Target, the Chemotaxis methyl-accepting receptor HlyB-like 4HB MCP domain-containing protein from Rhizobium sp. CF122: MQRAQDAINADLTKLQQRMKRYEGLISVPEEREAYGKFKEKLSSYMLLHDKLVALSLAGNKDEAADLLTSDMRMVYDEMDTQADKFRDVNVSGRCHVVRLIPDKAFADELTQLRR

Starting minibinder, 94 residues: MDEELRRELERFVERVMDRAVRAYRRGETSTELSHNIPRRVSDDELEEIADVIEELLWEVQERRGLNSIIRAYLLIVEKDEDNVDIDVFVILNN

Predicted starting complex, target first:
């Protein structure tokens, strides 16, 4: 768990370094708040993904399915909401789209459950 | 979207996948690639570009058999008056 958290933190640090240019463009408090929440939820998503993999490898398929359809679904939806908020707040002459695109297996499972 | 722009995005996504494979082989946990398109686009066109890139990322990932090495992408597409800047971060399953 600590090693997975350290790897996720390193990925977030690289993302944050790349996104410093975007941070310099954030002049609206609502956009800055949404950006912070997005980063927080991305960290949560990566931890849940590691848990999903561990449950699957242990053969705990029912628990993995529960995690996918509850906690992971919620975190993904919250990130999507915050990304939309970036677009809405940044109407005044700057526009950007930020999307978390999960792994294909996760996206396919979500599509199946919605049917 | 016009055909020339779509082909440019396809080439970019192929480069993203090449970089992801190389980074995975090096044991890295993430990598990134950026691309600039010197083109003025509307807000609706910016959304369409993001939609197309998302579709292409999944399509090329599947075609190349990379499902086991890629955990997620973070896509950032932004514009100013005359440019579109695209950043793709690839989170790897290392």
């Amino acid at each position: 768990m600590q090693r997975a958290q350290d790897a996720i933190n390193a990925d977030l640090t690289k993302l944050q370094q790349r996104m410093k240019r975007y941070e310099g463009l954030i002049s609206v408090p609502e956009e800055r708040e949404a950006y912070g929440k997005f980063k927080e939820k991305l960290s949560s998503y990566m931890l849940l993904h590691d848990k999903l993999v561990a449950l699957s490898l242990a053969g705990n398929k029912d628990e993995a399915a529960d995690l996918l359809t509850s906690d992971m679904r919620m975190v993904y939806d919250e990130m999507d909401t915050q990304a939309d908020k970036f677009r809405d707040v940044n109407v005044s002459g700057r526009c950007h789209v930020v999307r978390l695109i999960p792994d294909k297996a996760f996206a396919d499972e979500l599509t199946q459950l919605r049917r | 979207m016009d055909e020339e722009l779509r082909r440019e995005l396809e080439r970019f996504v192929e480069r993203v996948m090449d970089r992801a494979v190389r980074a995975y082989r090096r044991g890295e946990t993430s990598t990134e690639l950026s691309h600039n398109i010197p083109r003025r686009v509307s807000d609706d066109e910016l959304e369409e570009i993001a939609d197309v890139i998302e579709e292409l990322l999944w399509e090329v990932q599947e075609r190349r058999g990379l499902n086991s090495i890629i955990r997620a992408y973070l896509l950032i597409v932004e514009k100013d008056e005359d440019n579109v800047d695209i950043d793709v971060f690839v989170i790897l399953n290392n």

The target site combines a strand, Cys95 to Ile101, with helices bearing hydrophobic Leu15, Met19, Phe38 and Tyr45. Its charged residues include Arg18, Arg21, Asp50, Arg94, Arg99 and Lys104. The starting binder, our first parent sequence, cannot be placed reliably on the target. Every structure and binding effect here is computed, not measured.

## Variant 1

Problem: What does Asp51Tyr + Ile76Leu do in the binder's second helix and second strand?

Solution: Predicted binding is unchanged. The binder still lacks a reliable placement, leaving no contacts to interpret.

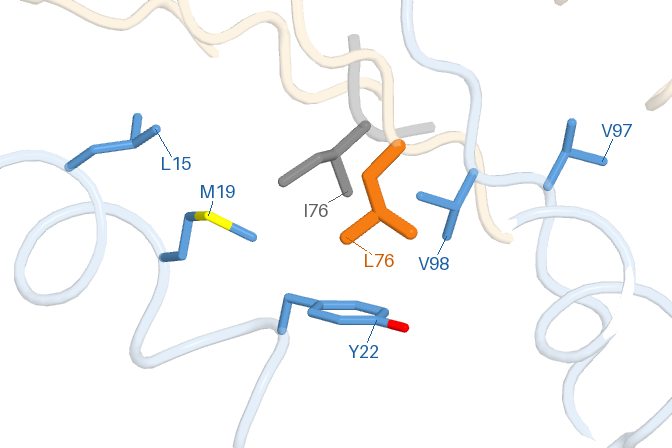
Ile76Leu (old side chain gray, new orange) near target Leu15, Met19 and Val98 (blue). Each close-up shows one of several predicted models, with close polar atoms joined by dashes; the text follows the consensus of the predictions, so the two can differ.

## Variant 2

Problem: How does Asp51Glu + Lys79Arg, preserving both charges in that helix and strand, fare?

Solution: It ranks about level, and its position stays uncertain.

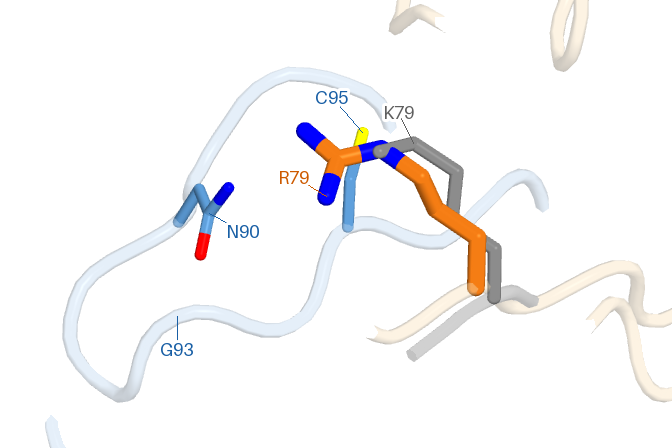
Lys79Arg near target Asn90, Gly93 and Cys95.

## Variant 3

Problem: What follows from Ser30Thr + Asp87Gln, in the first and third strands?

Solution: The rank holds. Thr30 hydrogen-bonds to target Arg18 and Gln87 finds no lasting partner, but neither change is kept.

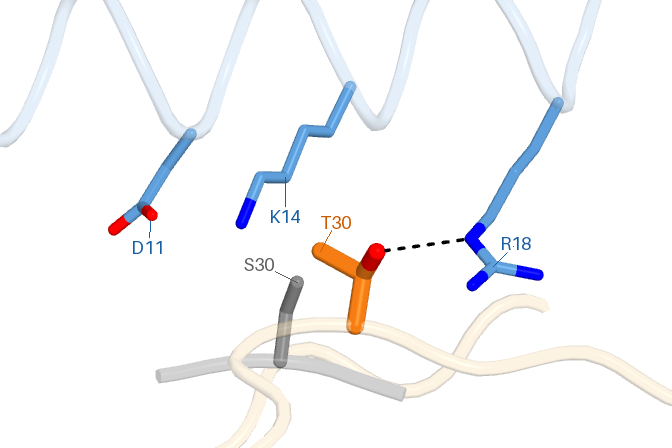
Ser30Thr near target Asp11, Lys14 and Arg18.

## Variant 4

Problem: With the parent sequence still unplaced, what do the strand changes Glu32Tyr + Tyr73Asn + Ile76Phe + Glu78Pro do?

Solution: The variant ranks lower, with no dependable pose. Proline lacks a backbone hydrogen-bond donor and may disturb the strand, though its effect is not isolated.

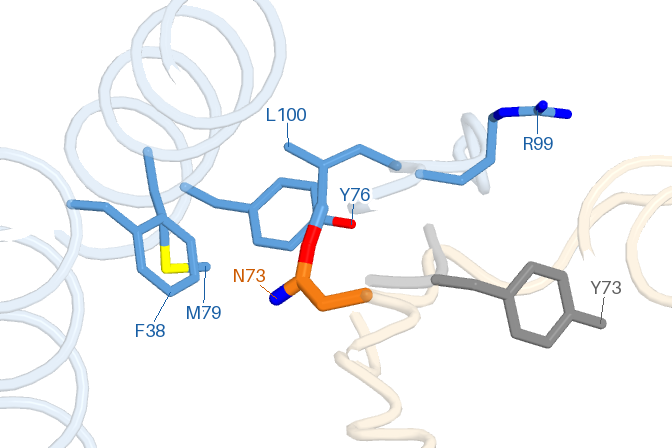
Tyr73Asn near target Phe38, Arg99 and Leu100, with the old binder overlaid on the new pose.

## Variant 5

Problem: What about Asp43Asn + Arg71Lys, in the second helix and second strand, where contacts are undefined?

Solution: Predicted binding is improved, and this becomes the parent sequence. In a now credible pose, Asn43 rests on target Cys95, while Lys71 lies against target His49 and salt-bridges to Asp50. Either change may help settle the binder.

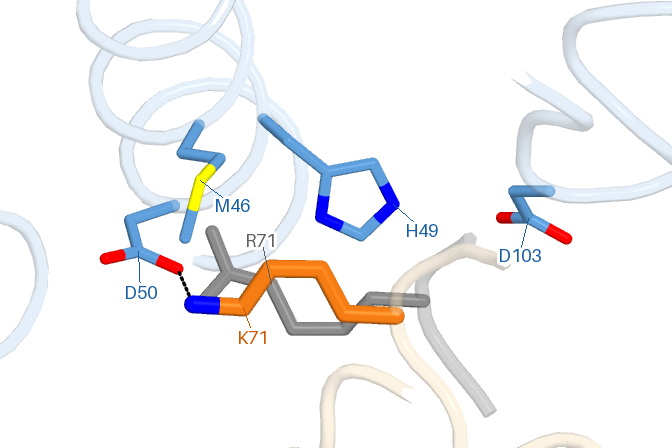
Arg71Lys near target His49, Asp50 and Asp103.

## Variant 6

Problem: Binder Glu47 salt-bridges to target Arg99, and Leu74 nestles against target Leu15, Met19 and Phe38. What does Glu47Ala + Leu74Arg do?

Solution: It ranks far lower and loses its defined pose. Likely causes are the removed salt bridge and a charge pushed into a hydrophobic patch.

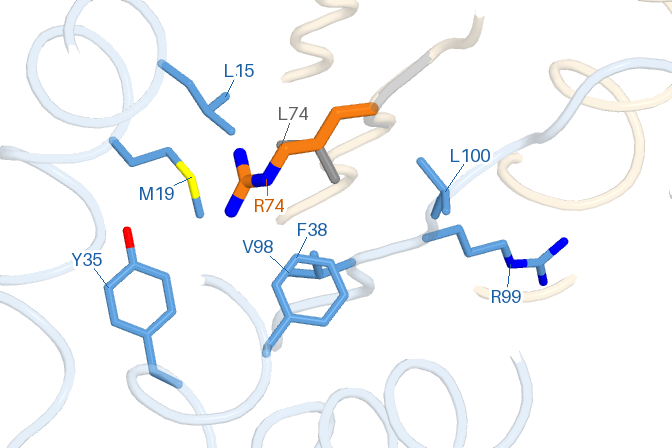
Leu74Arg, overlaid on the earlier pose, near target Leu15, Met19 and Phe38.

## Variant 7

Problem: Thr29 hydrogen-bonds to target Asp11, Leu46 contacts target Cys95 and Val97, Ala72 grazes target Tyr45, and Glu78 pairs with target Arg21 and Arg94. How does Thr29Lys + Leu46His + Ala72Ser + Glu78Trp fare?

Solution: Predicted binding is reduced, and placement becomes uncertain. Losing polar pairings and a hydrophobic contact could both contribute.

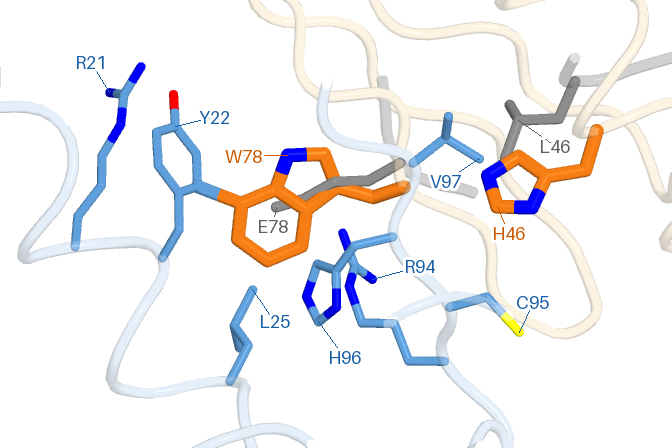
Glu78Trp + Leu46His near target Arg21, Arg94 and Val97.

## Variant 8

Problem: Lys71 pairs with target Asp50, Leu75 contacts target Ile101, and Glu78 and Asp80 pair with target Arg94. What comes of Lys71Ile + Leu75Gly + Glu78Trp + Asp80Lys?

Solution: The variant ranks far lower, without a trustworthy pose. It removes salt-bridging side chains, and glycine may loosen the strand.

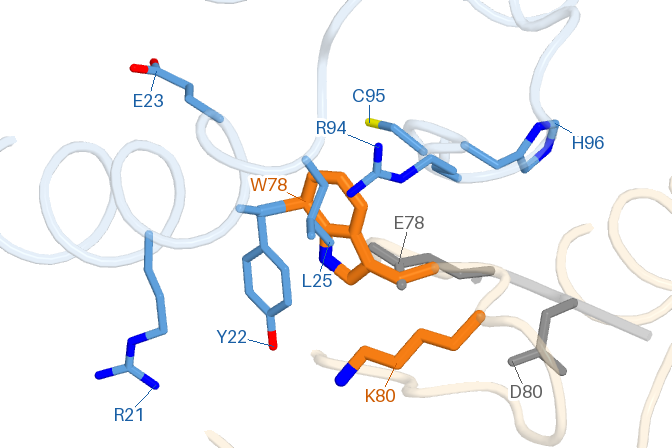
Glu78Trp + Asp80Lys near target Arg21, Arg94 and His96.

## Variant 9

Problem: Ala50 touches target Val97, Ala72 grazes target Tyr45, Leu75 bonds to target Arg99's backbone, and Asp85 pairs with target Arg94. What does Ala50Leu + Ala72Gln + Leu75Phe + Asp85Leu do?

Solution: It ranks lower and cannot be placed reliably. Crowding along the target strand or the missing acid may be responsible.

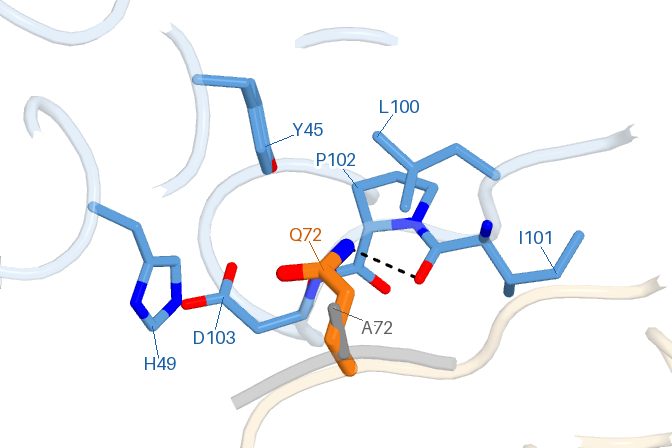
Ala72Gln near target Tyr45, His49 and Pro102.

## Variant 10

Problem: Ser30 has no regular partner, while Leu74 meets target Leu15, Met19 and Phe38. How does Ser30Met + Leu74Ile compare?

Solution: Predicted binding is unchanged. Met30 reaches target Lys14, Leu15 and Arg18, Ile74 meets target Phe38, Leu42 and Leu100, and binder Asp80 releases target Arg94. Gains and losses may cancel.

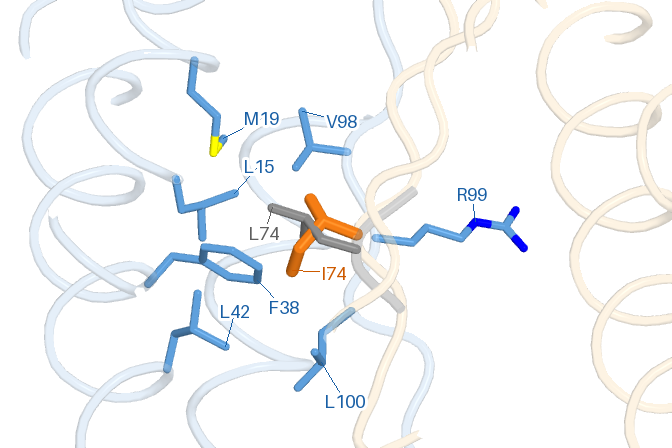
Leu74Ile near target Phe38, Leu42 and Leu100.

## Variant 11

Problem: Glu32 salt-bridges to target Arg18, and Lys79 pairs backbones with target Cys95. What follows from Glu32Met + Lys79Met?

Solution: Predicted binding is reduced, with the pose in doubt. Methionine can still make backbone bonds, so the missing charge pair seems the likelier cause.

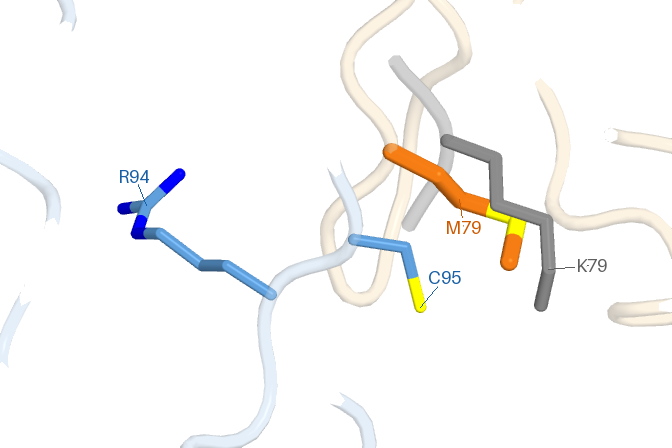
Lys79Met near target Arg94 and Cys95.

## Variant 12

Problem: Leu46 contacts target Cys95 and Val97, and Glu47 pairs with target Arg99. What does Leu46Met + Glu47Phe do?

Solution: It ranks about the same and is not kept. Met46 adds target His96, Phe47 lies on target Arg87 and Val97, and binder Lys71 gains a backbone bond to target Asp103. These may offset the lost salt bridge.

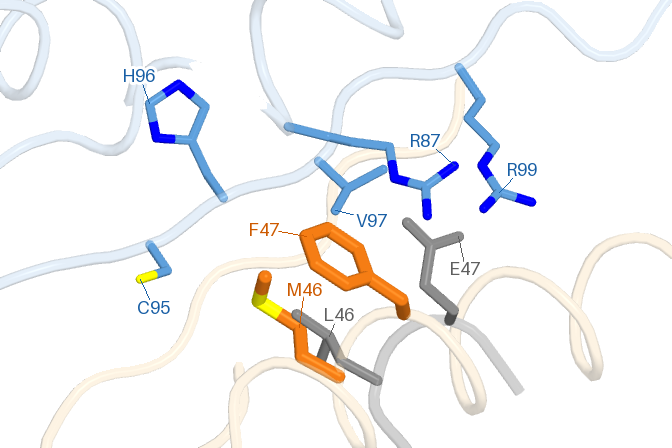
Glu47Phe + Leu46Met near target Arg87, His96 and Val97.

## Variant 13

Problem: Leu46 rests on the target strand, while Ala72 only brushes target Tyr45 and Leu100 through Pro102. How does Leu46Ala + Ala72Tyr fare?

Solution: It ranks higher and becomes the parent sequence. Tyr72 spreads across target Tyr45, Met46, His49, Leu100 and Pro102, while Ala46 just grazes target Val97. The ring probably fills space that alanine leaves empty.

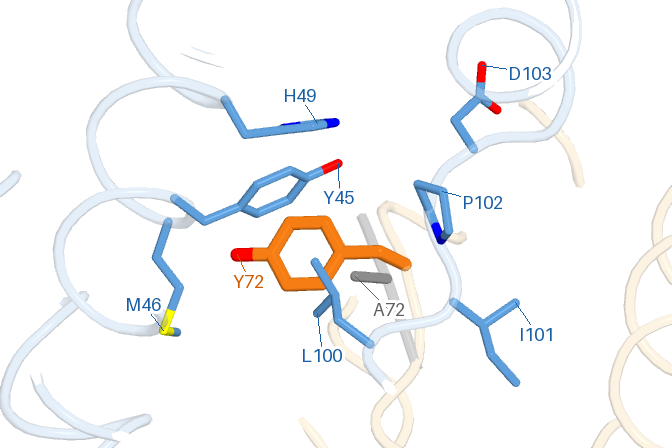
Ala72Tyr near target Tyr45, Met46, His49 and Pro102.

## Variant 14

Problem: Glu32 pairs with target Arg18, and loop residue Asp80 with target Arg94. What comes of Glu32Lys + Asp80Ala?

Solution: Predicted binding is reduced. Lys32 finds no stable partner, and Ala80 skims target Gly93 and Arg94. The lost salt bridges apparently outweigh gains elsewhere, including binder Glu78 pairing with target Arg18.

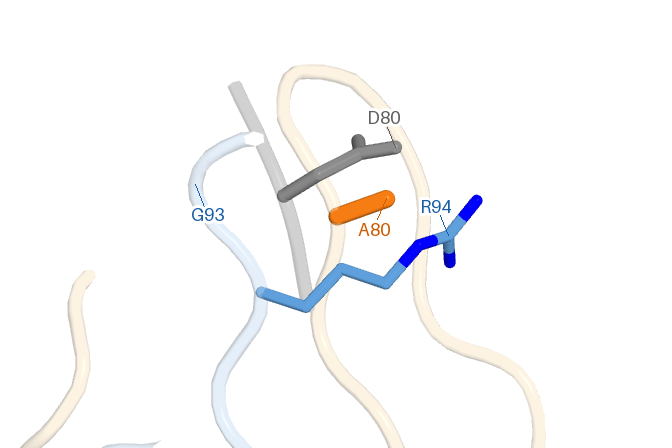
Asp80Ala near target Gly93 and Arg94.

## Variant 15

Problem: Glu47 and Glu54 pair with target Arg99, Lys71 pairs with target Asp50, and Gln61 has no lasting contact. What does Glu47Lys + Glu54Leu + Gln61Ile + Lys71Glu do?

Solution: The rank falls sharply, and no reliable pose remains. Both charge reversals would face like charges on the target, suggesting repulsion.

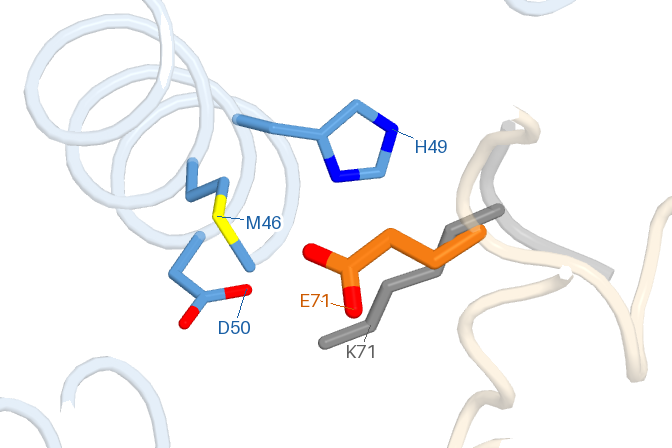
Lys71Glu, overlaid on the earlier pose, near target His49 and Asp50.

## Variant 16

Problem: Leu75 bonds to target Arg99's backbone and touches Ile101, while Ile76 touches target Val98. How does Leu75Met + Ile76Phe compare?

Solution: Predicted binding is improved, and both changes carry forward. Met75 keeps those contacts and also leans on target Arg99, while Phe76 adds target Leu15, Arg18 and Met19. Broader nonpolar coverage probably helps, although binder Leu74 trades target Phe38 for Leu100.

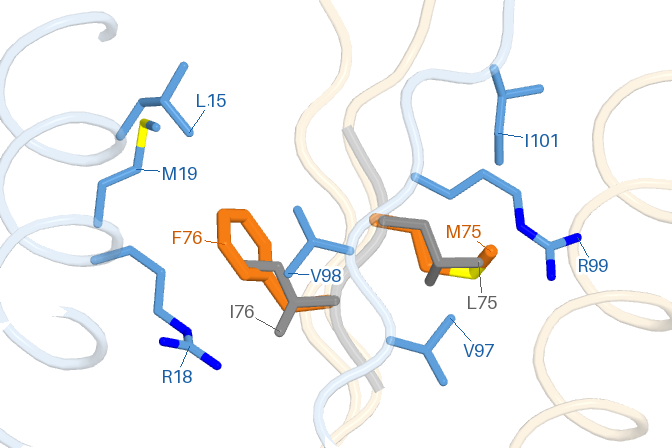
Ile76Phe + Leu75Met near target Leu15, Met19, Val98 and Arg99.

## Variant 17

Problem: Ala46 now touches target Cys95, Asp51 and Glu54 pair with target Arg99, and Glu81 has no regular partner. What follows from Ala46Gly + Asp51Glu + Glu54Asp + Glu81Leu?

Solution: It ranks far lower. Asp54 keeps its salt bridge, but Glu51 hardly meets target Arg99, and Gly46 and Leu81 make no lasting contact. The lost pairing and a helix weakened by glycine are plausible causes.

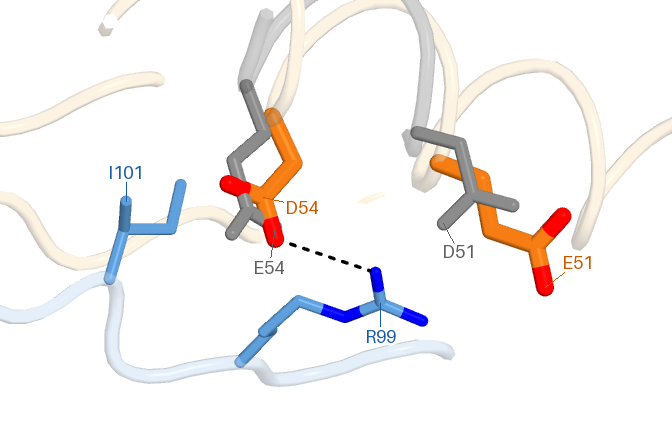
Glu54Asp + Asp51Glu near target Arg99 and Ile101.

## Variant 18

Problem: Trp58 contacts target Ile101, Pro102, Lys104 and Ala107, Glu62 is unpartnered, and Glu78 and Asp87 pair with target Arg18. What does Trp58Tyr + Glu62Asp + Glu78Ser + Asp87Gly do?

Solution: It ranks higher, becoming the parent sequence. Tyr58 preserves tryptophan's contacts, Asp62 salt-bridges to target Lys104, Ser78 hydrogen-bonds to target His96, and Gly87 grazes target Tyr22. Binder Ser30 and Glu54 also gain target Arg18 and Arg114, respectively. Together these may outweigh the surrendered salt bridges.

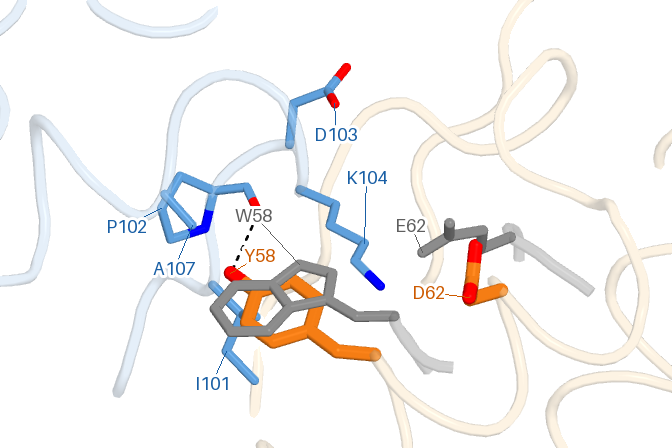
Trp58Tyr + Glu62Asp near target Ile101, Pro102 and Lys104.

## Variant 19

Problem: Ala50 brushes target Val97 and Arg99, and Tyr72 covers target Tyr45, Met46, His49 and Pro102. How does Ala50Val + Tyr72Leu fare?

Solution: Predicted binding is greatly reduced. Leu72 reaches only target Tyr45 and Leu100, Val50 presses on target Val97 and Arg99, and binder Glu54 loses target Arg114. Losing the ring likely matters, though valine may also crowd the interface.

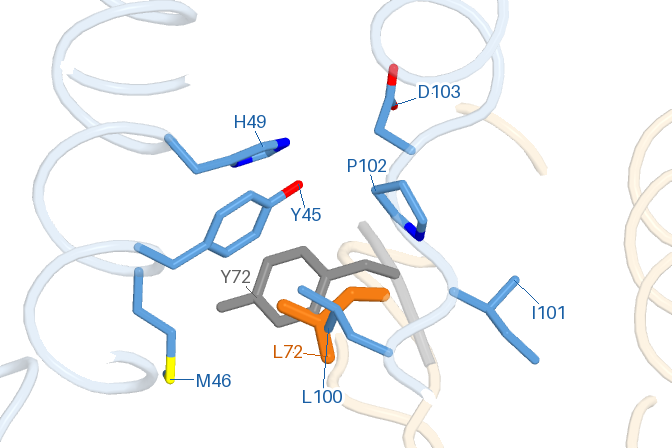
Tyr72Leu near target Tyr45, His49 and Leu100.

## What the predictions favor

Variant 18 is the best overall, ranking far above the start: MDEELRRELERFVERVMDRAVRAYRRGETSTELSHNIPRRVSNDEAEEIADVIEELLYEVQDRRGLNSIIKYYLMFVSKDEDNVDIGVFVILNN

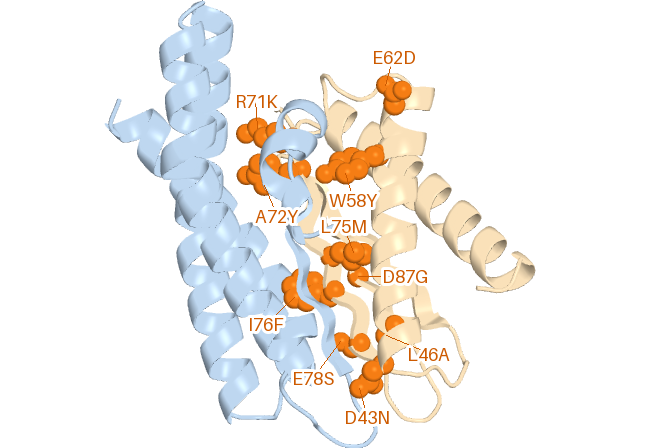
The final complex, with the target pale blue, the binder pale orange and changed side chains as orange spheres.

The predictions favor a binder strand whose backbone, at positions 71, 73, 75, 77 and 79, pairs with the target from Asp103 to Cys95. Nonpolar side chains anchor it: Tyr72 against target Tyr45 and His49, Met75 on target Ile101, and Leu74 and Phe76, helped by Phe89, around target Met19. Binder Tyr58 adds a ring over target Ile101.

Around this core, the models prefer complementary charges: Lys71 for target Asp50, Glu32 near target Arg18 and Arg21, Glu47, Asp51 and Glu54 around target Arg99, and Asp62 for target Lys104. Some acids are replaceable, as Phe47 and Ser78 suggest.

The predictions disfavor reversing these charges, burying a charge at binder position 74, removing the ring at 72, enlarging Ala50, or putting glycine or proline in the pairing strand. Because every variant combines changes, each single-position preference remains an inference.